The target is hypoxanthine phosphoribosyltransferase from Gemmataceae, an enzyme of purine salvage, and the sequence shown may be one domain of it.

Target sequence: MEILIPAEAIAARLDELAEEITRCYRDTPVTVVGILNGSLMFVADLIRRIRLPLRVGFLTASSYRGSATRPGKLEIRDESLPDLTARHVLLLDDILDTGKTLTRVVAHLLDRGAESVKVGVLLRKLGRQEVPFEPDFVAFTIPNRFVVGYGLDHDDEYRHLPYIAALDEATEKGGYVAPAS

The binder is a minibinder of 71 residues, and its helices 1 and 2 supply the contacts we follow.

Starting binder, our first template: MTKKEVVEKFLRDQGEISELQENQLKAILQLYLDGKIGLDEAVEDIEASIIVYNGKAKWNVNEFKEDMEEL

Folding the sequences together gives this model.
């Protein structure tokens, strides 16, 4: 396991990103929507830095055509969201990898009546996106590696780590490895 | 018409769209041509792209689907 982004670097970058977001919205209230589970830490830390009137809610998005690994139709569960009608939404996700999920979720939020949707991601991977998508806010751009920590998981493990680390191929297959401190 | 010709017709029919939207549509259509996604998935991805960018392709995506189903 190799630490790519230590906890102090995440905190410093979120200070900067919150200032960018605050300037972008000026005096406009924002409704933050996080895509669970991976955005949990990102949303929790970022919203406490944004100096705007703010609502927060979460949704889940998953593929389900008989196989969770082969997308056919995206299922979005968003029953706990506040009313989005005429709201300016900031959608937060953990990682921009393929672009398809974010495009479909943004479309869904606009159909729910959002006045605008901007997108922020904790991580953008370098490499081939299947469908190009340009987020409005990016905290970090990283190499195309499998990463865990700060909400990101492998088999639901490692989400609690205070940093972002790359796993090697043996760790990806072999299960949980105790974090370095 | 071949699948490639149907794709080319669909792209011509979009008229003026942003470079980012055009790149998304081309990427989705290439995944379909490569057999990596099926027709229903391609249509859903195209519809989502249209909603996000407010393109004028909504009726065109239904025609694209019908043209492909006739092949």
């Amino acid at each position: 396991m190799e630490i790519l982004i230590p906890a102090e670097a995440i905190a410093a970058r979120l200070d900067e990103l919150a200032e960018e977001i605050t300037r972008c919205y000026r005096d406009t209230p924002v409704t933050v929507v996080g895509i669970l589970n991976g955005s949990l830490m990102f949303v929790a830390d970022l919203i406490r830095r944004i100096r705007l009137p703010l609502r927060v809610g979460f949704l889940t998005a998953s593929s389900y055509r008989g196989s969770a690994t082969r997308p056919g139709k995206l299922e979005i569960r968003d029953e706990s969201l506040p009313d989005l009608t005429a709201r300016h939404v900031l959608l937060l996700d953990d990682i921009l990898d393929t672009g398809k999920t974010l495009t479909r979720v943004v479309a869904h939020l606009l159909d729910r009546g959002a006045e605008s949707v901007k997108v922020g991601v904790l991580l953008r991977k370098l490499g081939r996106q299947e469908v190009p998508f340009e987020p409005d806010f990016v905290a970090f751009t990283i190499p195309n590696r499998f990463v865990v920590g700060y909400g990101l998981d492998h088999d639901d493990e490692y989400r609690h780590l205070p940093y972002i680390a790359a796993l090697d191929e043996a760790t990806e297959k072999g299960g949980y490895v105790a974090p370095a401190s | 018409m071949t699948k490639k010709e149907v794709v080319e017709k669909f792209l011509r029919d979009q008229g003026e769209i942003s470079e980012l939207q055009e790149n998304q549509l081309k990427a989705i259509l290439q995944l379909y041509l490569d057999g990596k996604i099926g027709l229903d998935e391609a249509v859903e991805d195209i519809e989502a792209s249209i909603i996000v960018y407010n393109g004028k392709a909504k009726w065109n995506v239904n025609e694209f689907k019908e043209d492909m189903e006739e092949l």

Structures and binding outcomes here are all computed; none is measured.

The site has two parts. One is a target helix running through K100, T103, R104, V106, A107 and L110: basic at one end, nonpolar further along. The other is a loop containing V131, P132 and E134. In the starting model, binder helix 1 lies against the loop through L20, Q24, A27 and I28. Binder helix 2 lies along the target helix, with E41, E44 and D45 near K100 and R104, and A48, I51 and V52 further on. Each trial changes one or two binder residues in the current template. Try to guess each outcome before reading on.

Trial 1 makes the mutation A27V. Introducing it is predicted to lower binding to the target by a large margin, so the template stays as it is. A27 sits on helix 1 against the target's P132. With V27 the model cannot place the binder with confidence, so there are no new contacts to read. A plausible reason is size: valine is bulkier than alanine, and this spot may have little room.

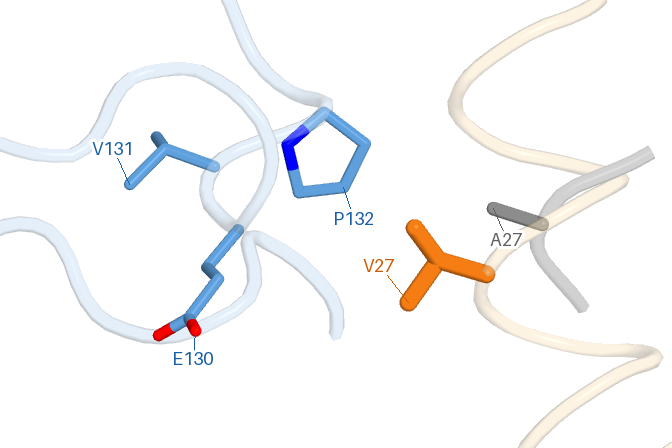
Close-up of A27V, with the old side chain gray, the new one orange and the target's E130, V131 and P132 blue. Only one of the repeated predictions is pictured each time, with dashes for its possible hydrogen bonds; the text follows the consensus of the predictions, so the two can differ.

Trial 2 makes two mutations on helix 1, L20A and L31F. Carrying both, the binder is probably much weaker than the template, which is kept. In the template L20 packs against the target's E134, while L31 makes only slight contact with E130 and V131. The double mutant gets no trustworthy placement. The pair shrinks one side chain and enlarges another, and nothing here tells us which change matters.

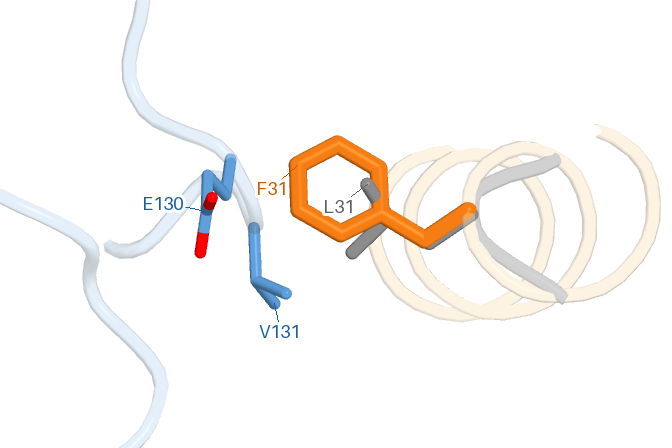
Close-up of L31F, laid onto the earlier design's pose, with the target's E130 and V131.

Trial 3 makes the mutation D40R, at the start of helix 2. Against the target, the R40 form is predicted to perform far worse than the template, and the mutation is dropped. D40 has no steady contact with the target, so no lost contact explains the result. Charge may: the target is basic nearby, at K100 and R104, and arginine replaces an acid with a base. The variant's own pose is too uncertain to test this.

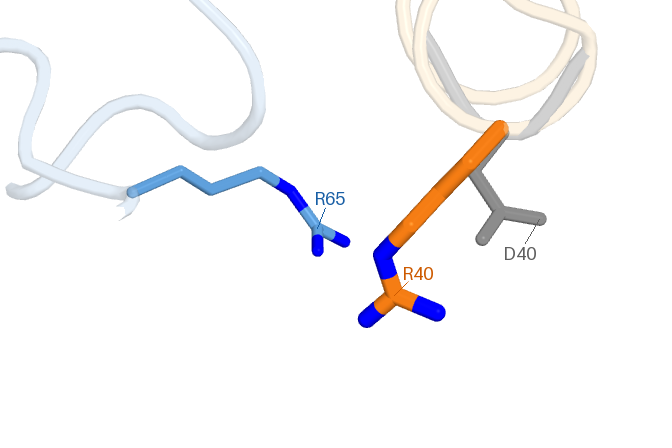
Close-up of D40R, laid onto the earlier design's pose, with the target's R65.

Trial 4 makes the mutation E41K. The complex it forms with the target is likely much looser than the template's, and E41 stays. E41 forms a salt bridge with the target's K100, and its backbone hydrogen-bonds to R104. Lysine reverses the charge, so attraction to K100 probably becomes repulsion. The model finds no dependable pose for K41.

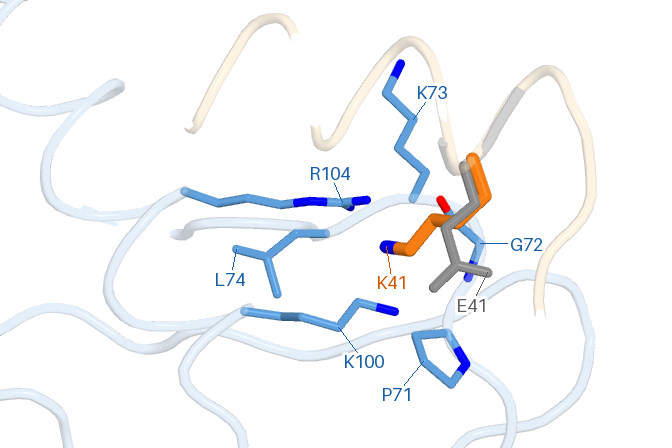
Close-up of E41K, laid onto the earlier design's pose, with the target's P71, G72, K73, L74, K100 and R104.

Trial 5 makes two mutations on helix 2, D40H and A48Y. The target is predicted to associate far less readily with this variant than with the template, which is unchanged. D40 again has no steady contact to lose. A48 is a small residue packed against the target's T103 and R104, and tyrosine is far larger, so crowding is a reasonable suspicion. The prediction gives no firm pose, and the two mutations cannot be separated.

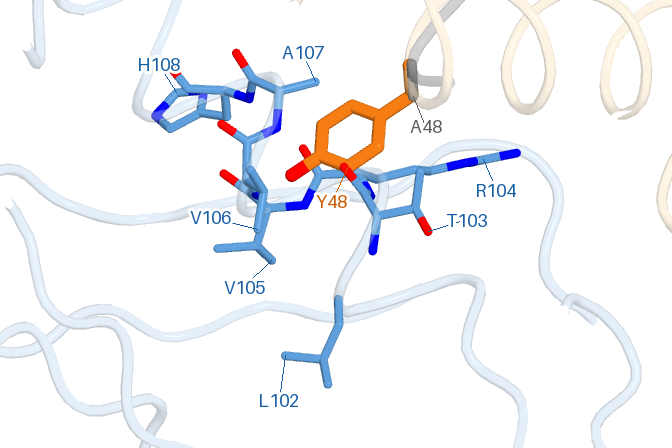
Close-up of A48Y, laid onto the earlier design's pose, with the target's L102, T103, R104, V105, V106, A107 and H108.

Trial 6 makes the mutations I51N and V52T, neighbors on helix 2. The predicted outcome is a large loss of binding to the target, and neither is carried forward. I51 packs on the target's A107 and L110; V52 packs on T103, V106 and A107. Both replacements are more polar than the originals, which probably suits this largely nonpolar surface poorly. No reliable pose emerges, and the pair must be judged together.

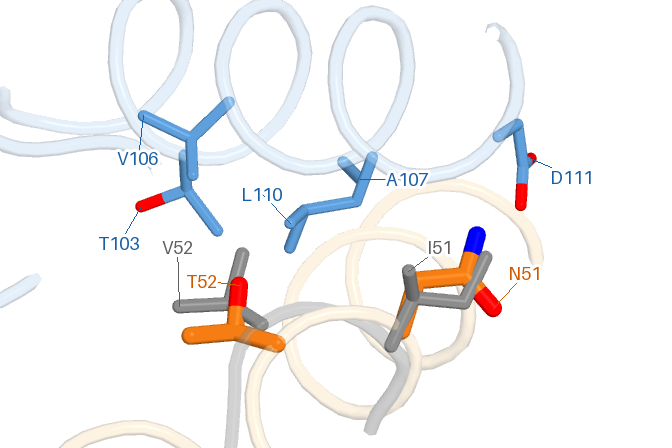
Close-up of V52T and I51N, laid onto the earlier design's pose, with the target's T103, V106, A107, L110 and D111.

Trial 7 makes the mutation E44K. Introducing it is expected to lower binding to the target greatly, so the template keeps E44. This helix 2 residue forms a salt bridge with the target's R104. Lysine brings a positive charge towards a positive partner, and repulsion is the likely problem. How K44 would sit remains unresolved in the model.

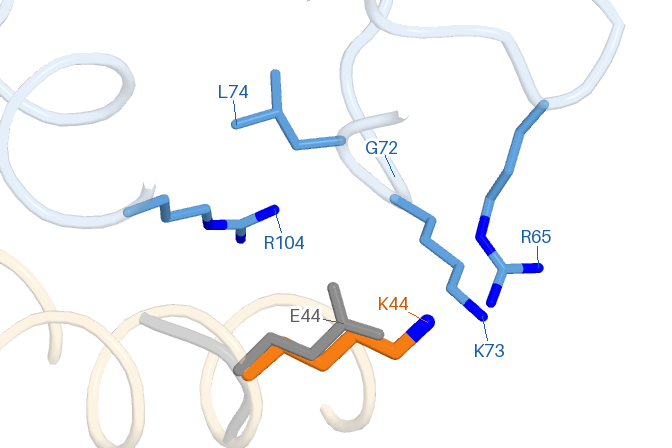
Close-up of E44K, laid onto the earlier design's pose, with the target's R65, G72, K73, L74 and R104.

Trial 8 makes the mutations I37W, in the loop before helix 2, and D45Y, on helix 2. Carrying them, the binder is probably far weaker than the template, and both are set aside. I37 only grazes the target's K100, whereas D45 forms salt bridges with K100 and R104. Tyrosine lacks the negative charge those bridges need, which may account for much of the loss. Still, W37 arrives at the same time, and the variant's pose is not trustworthy.

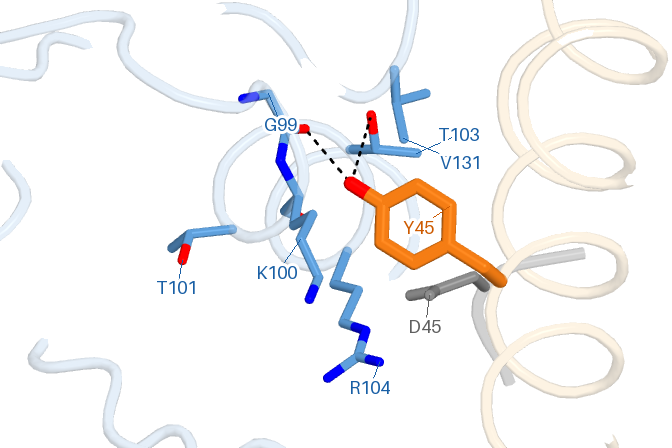
Close-up of D45Y, with the target's G99, K100, T101, T103, R104 and V131.

Trial 9 makes the mutations I28V, on helix 1, and V52R, on helix 2. Against the target, this form is predicted to do far worse than the template, which stands. I28 packs on the target's V131, and V28 is a slightly smaller nonpolar residue. V52 packs on T103, V106 and A107, where a charged arginine seems a poor match. That makes V52R the more suspect change, but the pair does not prove it, and the pose is unclear.

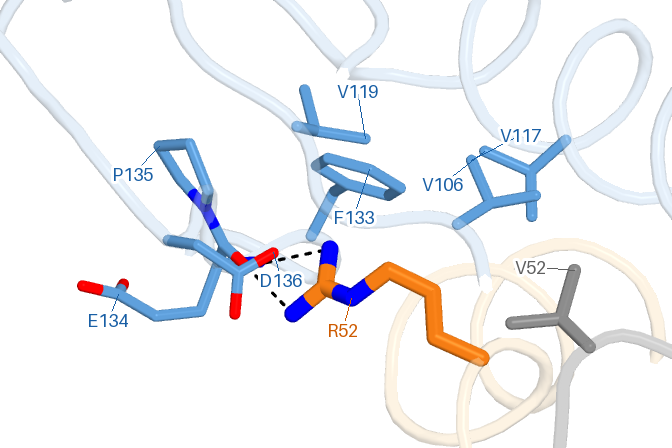
Close-up of V52R, with the target's V106, V117, V119, F133, E134, P135 and D136.

Trial 10 makes the mutation V52F, alone. The resulting complex with the target is likely much looser than the template's, and V52 is retained. Phenylalanine is nonpolar, as valine is, so polarity cannot be the objection this time. Size may be: the aromatic side chain is larger, and the surface formed by T103, V106 and A107 may not accommodate it. Once more the model offers no settled pose.

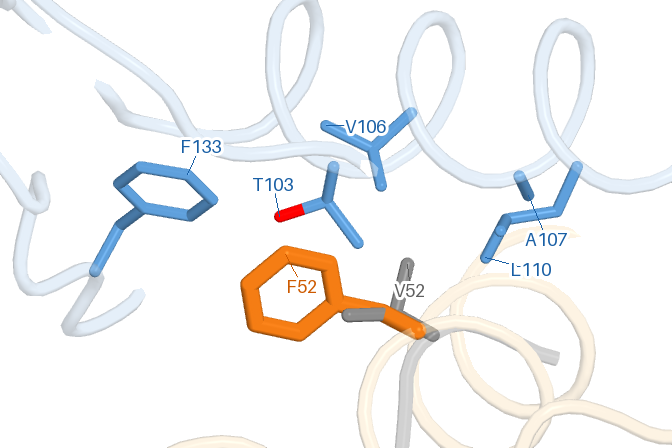
Close-up of V52F, with the target's T103, V106, A107, L110 and F133.

Trial 11 makes the mutations L20A, on helix 1, and N60T, on helix 2. The target is predicted to associate more readily with this variant than with the template, so both mutations are carried forward. The contacts do not explain why. L20 loses its packing on the target's E134, A20 makes no steady contact in its place, and residue 60 has none before or after. We cannot credit either mutation separately.

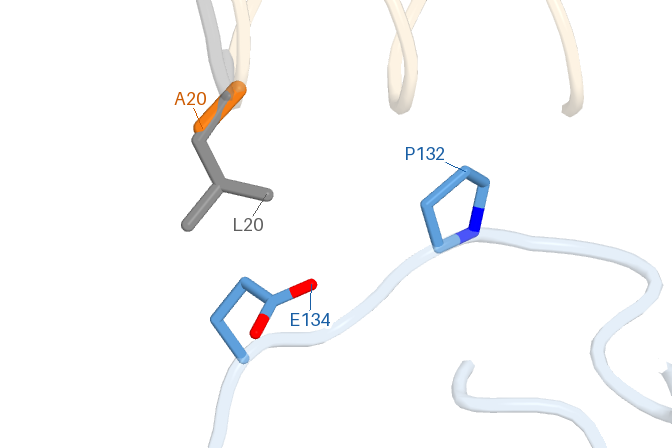
Close-up of L20A, with the target's P132 and E134.

Trial 12, on this new template, makes the mutations Q24E, on helix 1, and E41S, on helix 2. The predicted outcome is a large loss of binding to the target, and both are rejected. Q24 hydrogen-bonds to T103 and to the backbone of P132, and packs on V131. E41 now packs on G72 and keeps its salt bridge with K100. Serine has no charge to hold K100, a likely contributor, but Q24E may also cost something. The variant has no convincing pose.

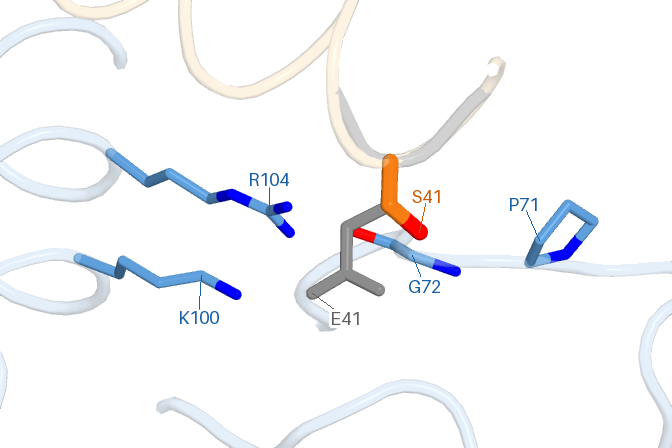
Close-up of E41S, laid onto the earlier design's pose, with the target's P71, G72, K100 and R104.

Trial 13 makes the mutations A27L, on helix 1, and D45E, on helix 2. Introducing them is predicted to reduce binding to the target sharply, and the template does not change. A27 touches E130, V131 and P132 only lightly here, and D45 bridges to K100 and R104. Glutamate keeps the negative charge but is longer; leucine is much bulkier than alanine. Either change of size could disturb the fit, and with no confident pose we cannot choose between them.

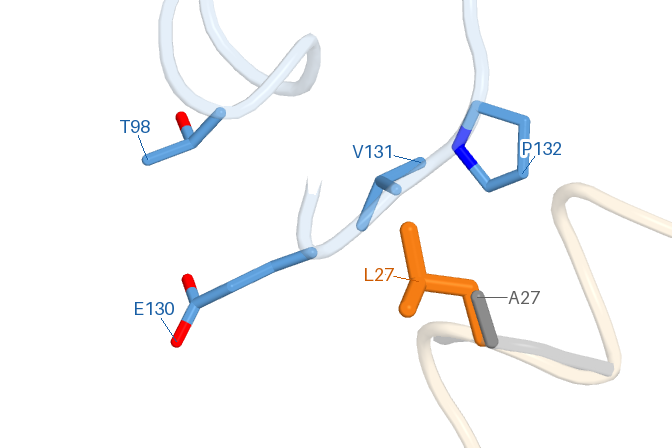
Close-up of A27L, laid onto the earlier design's pose, with the target's T98, E130, V131 and P132.

Trial 14 makes the mutation Q21H, on helix 1. Carrying H21, the binder is probably stronger than the template, and it becomes the new one. Neither Q21 nor H21 has a steady contact with the target. The changes appear elsewhere: L31 now packs on E130, K58 forms a salt bridge with E115, and W59 packs on Y25, while E41 no longer packs on G72. These gains fit the outcome, but how residue 21 would bring them about is not evident.

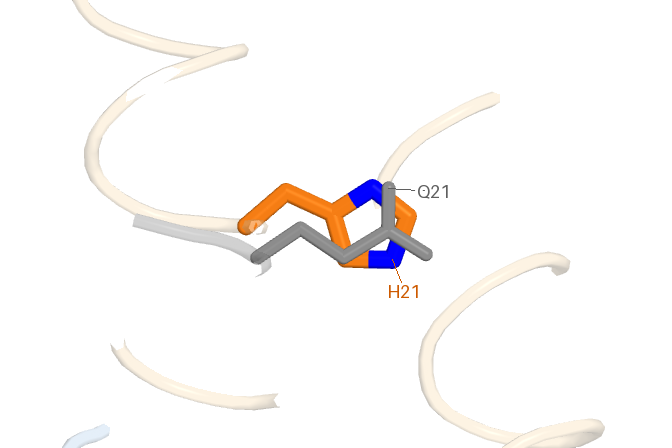
Close-up of Q21H, where no target residue is close enough to be drawn.

Trial 15 makes the mutation N23I, on helix 1. Against the target, the I23 form is predicted to perform about on a par with the template, so N23 is kept. N23 only brushes P132, while I23 packs on it properly. A larger nonpolar side chain beside proline is sensible chemistry, yet the extra contact brings no clear predicted benefit. More contact is not automatically better binding.

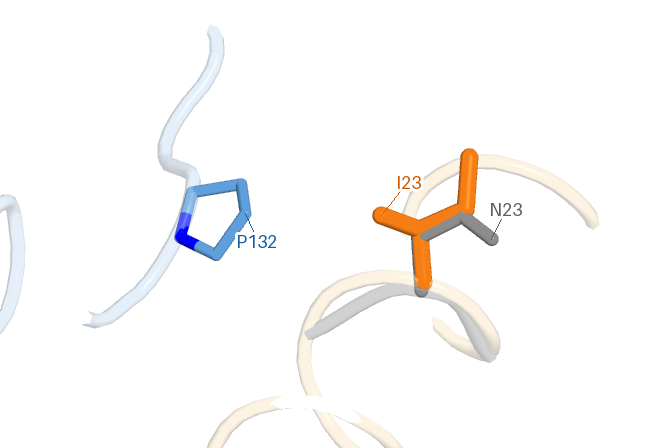
Close-up of N23I, with the target's P132.

Trial 16 makes the mutations V7A and A20L, both on helix 1. The complex with the target is likely tighter than the template's, and both mutations are carried forward. A20L reverses the earlier L20A, and L20 again packs on E134, where A20 had no steady contact. Residue 7 touches nothing on the target before or after. The regained packing is a reasonable explanation, but V7A is not ruled out as a contributor.

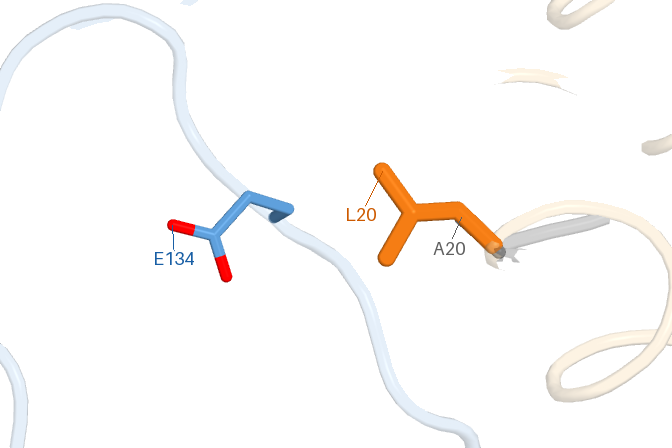
Close-up of A20L, with the target's E134.

Trial 17 makes the mutations I50N and E66K, both on helix 2. The target is predicted to associate more readily with this variant than with the template, and both mutations are kept. Residue 50 makes no steady contact either way. E66 has a salt bridge with R26, in a target loop; K66 packs on R26 instead, and E63 gains a salt bridge with it. Lysine beside arginine looks unfavorable by charge alone, so the new E63 bridge may compensate. The share due to I50N is unknown.

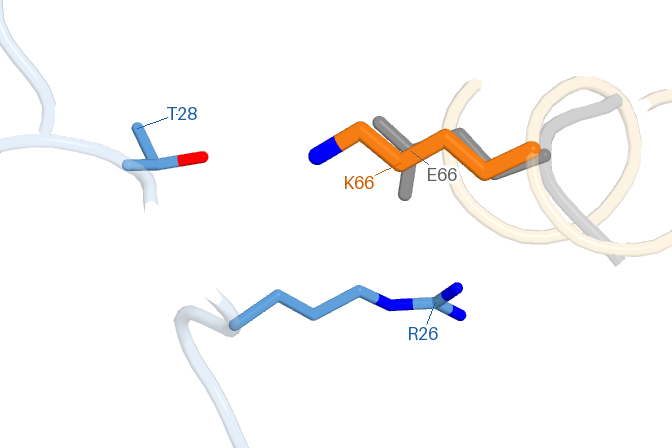
Close-up of E66K, with the target's R26 and T28.

Trial 18 makes the mutations E63D and K66I, on helix 2. The predicted outcome is a large loss of binding to the target, and the template is left alone. E63 loses its salt bridge with R26, and K66 its packing there; neither replacement makes steady contact. Aspartate is shorter than glutamate, and isoleucine is uncharged, so both may suit this spot less well. Elsewhere Q24 packs on P132, A48 packs on T103 and the E41 backbone hydrogen-bonds to R104, but L20 leaves E134, A27 leaves P132 and K56 loses its salt bridge with D136.

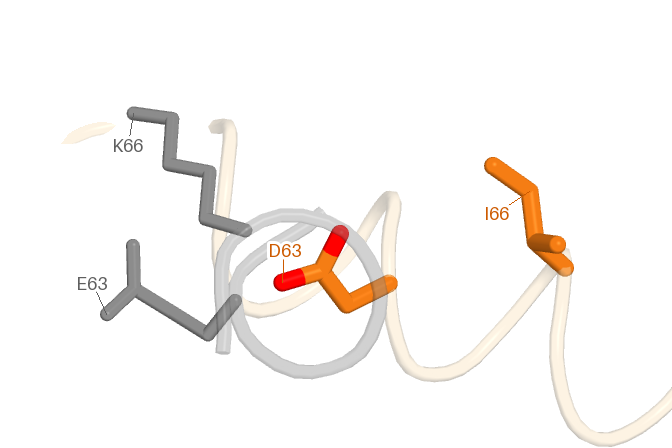
Close-up of K66I and E63D, with the old binder laid onto the new pose and no target residue close enough to be drawn.

The best design overall is therefore the template from trial 17. It differs from the start by V7A, Q21H, I50N, N60T and E66K, with L20 back in place, and it is predicted to bind far better than the start.

Final binder: MTKKEVAEKFLRDQGEISELHENQLKAILQLYLDGKIGLDEAVEDIEASNIVYNGKAKWTVNEFKKDMEEL

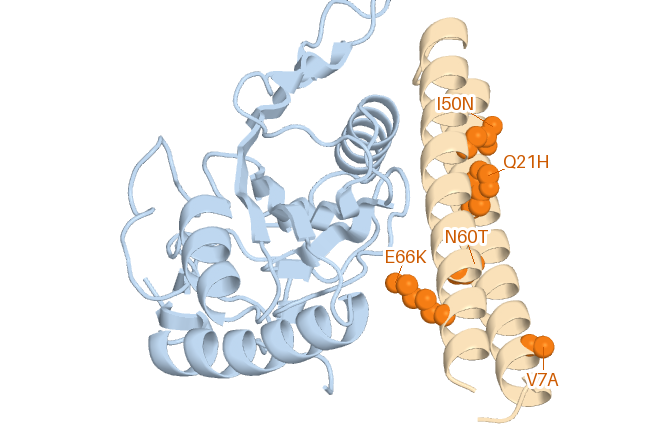
The whole final complex, with the target pale blue, the binder pale orange and the side chains that differ from the start as orange spheres.

What does this target want from a binder? Along its basic helix end, the predictions favor acids: E41 facing K100, E44 facing R104, and D45 facing both. Reversing the charge at 41 or 44 alone is predicted to be very costly. D40, which touches nothing steadily, also appears best left acidic, since D40R alone fares badly.

Further along, V52 meets T103, V106 and A107, and the predictions favor a compact nonpolar side chain. Phenylalanine alone does badly, and threonine and arginine do badly in pairs. I51 against A107 and L110, and small A48 near R104, look worth keeping, though their mutations were tried only in company.

At the loop, A27 should stay small: valine alone is predicted to be harmful, and leucine fails alongside D45E. Q24 and I28 contact the loop in the final model, but their own importance is not isolated. Leucine at 20 is favored with some doubt, because L20A also appears in an improved pair.

At the far end of helix 2, the final model places E63, D67 and E70 in salt bridges with R26, K66 packing on R26, K58 bridging to E115, K56 bridging to D136, and W59 packing on Y25, S116 and K118. Acids near R26 and bases near E115 and D136 make sense by charge. The cautions are to avoid positive charge facing K100 and R104, bulk at 27 and 52, and the combined loss of E63 and K66. Finally, changes at 7, 21, 50 and 60 accompany predicted gains without touching the target, so contacts alone do not tell the whole story.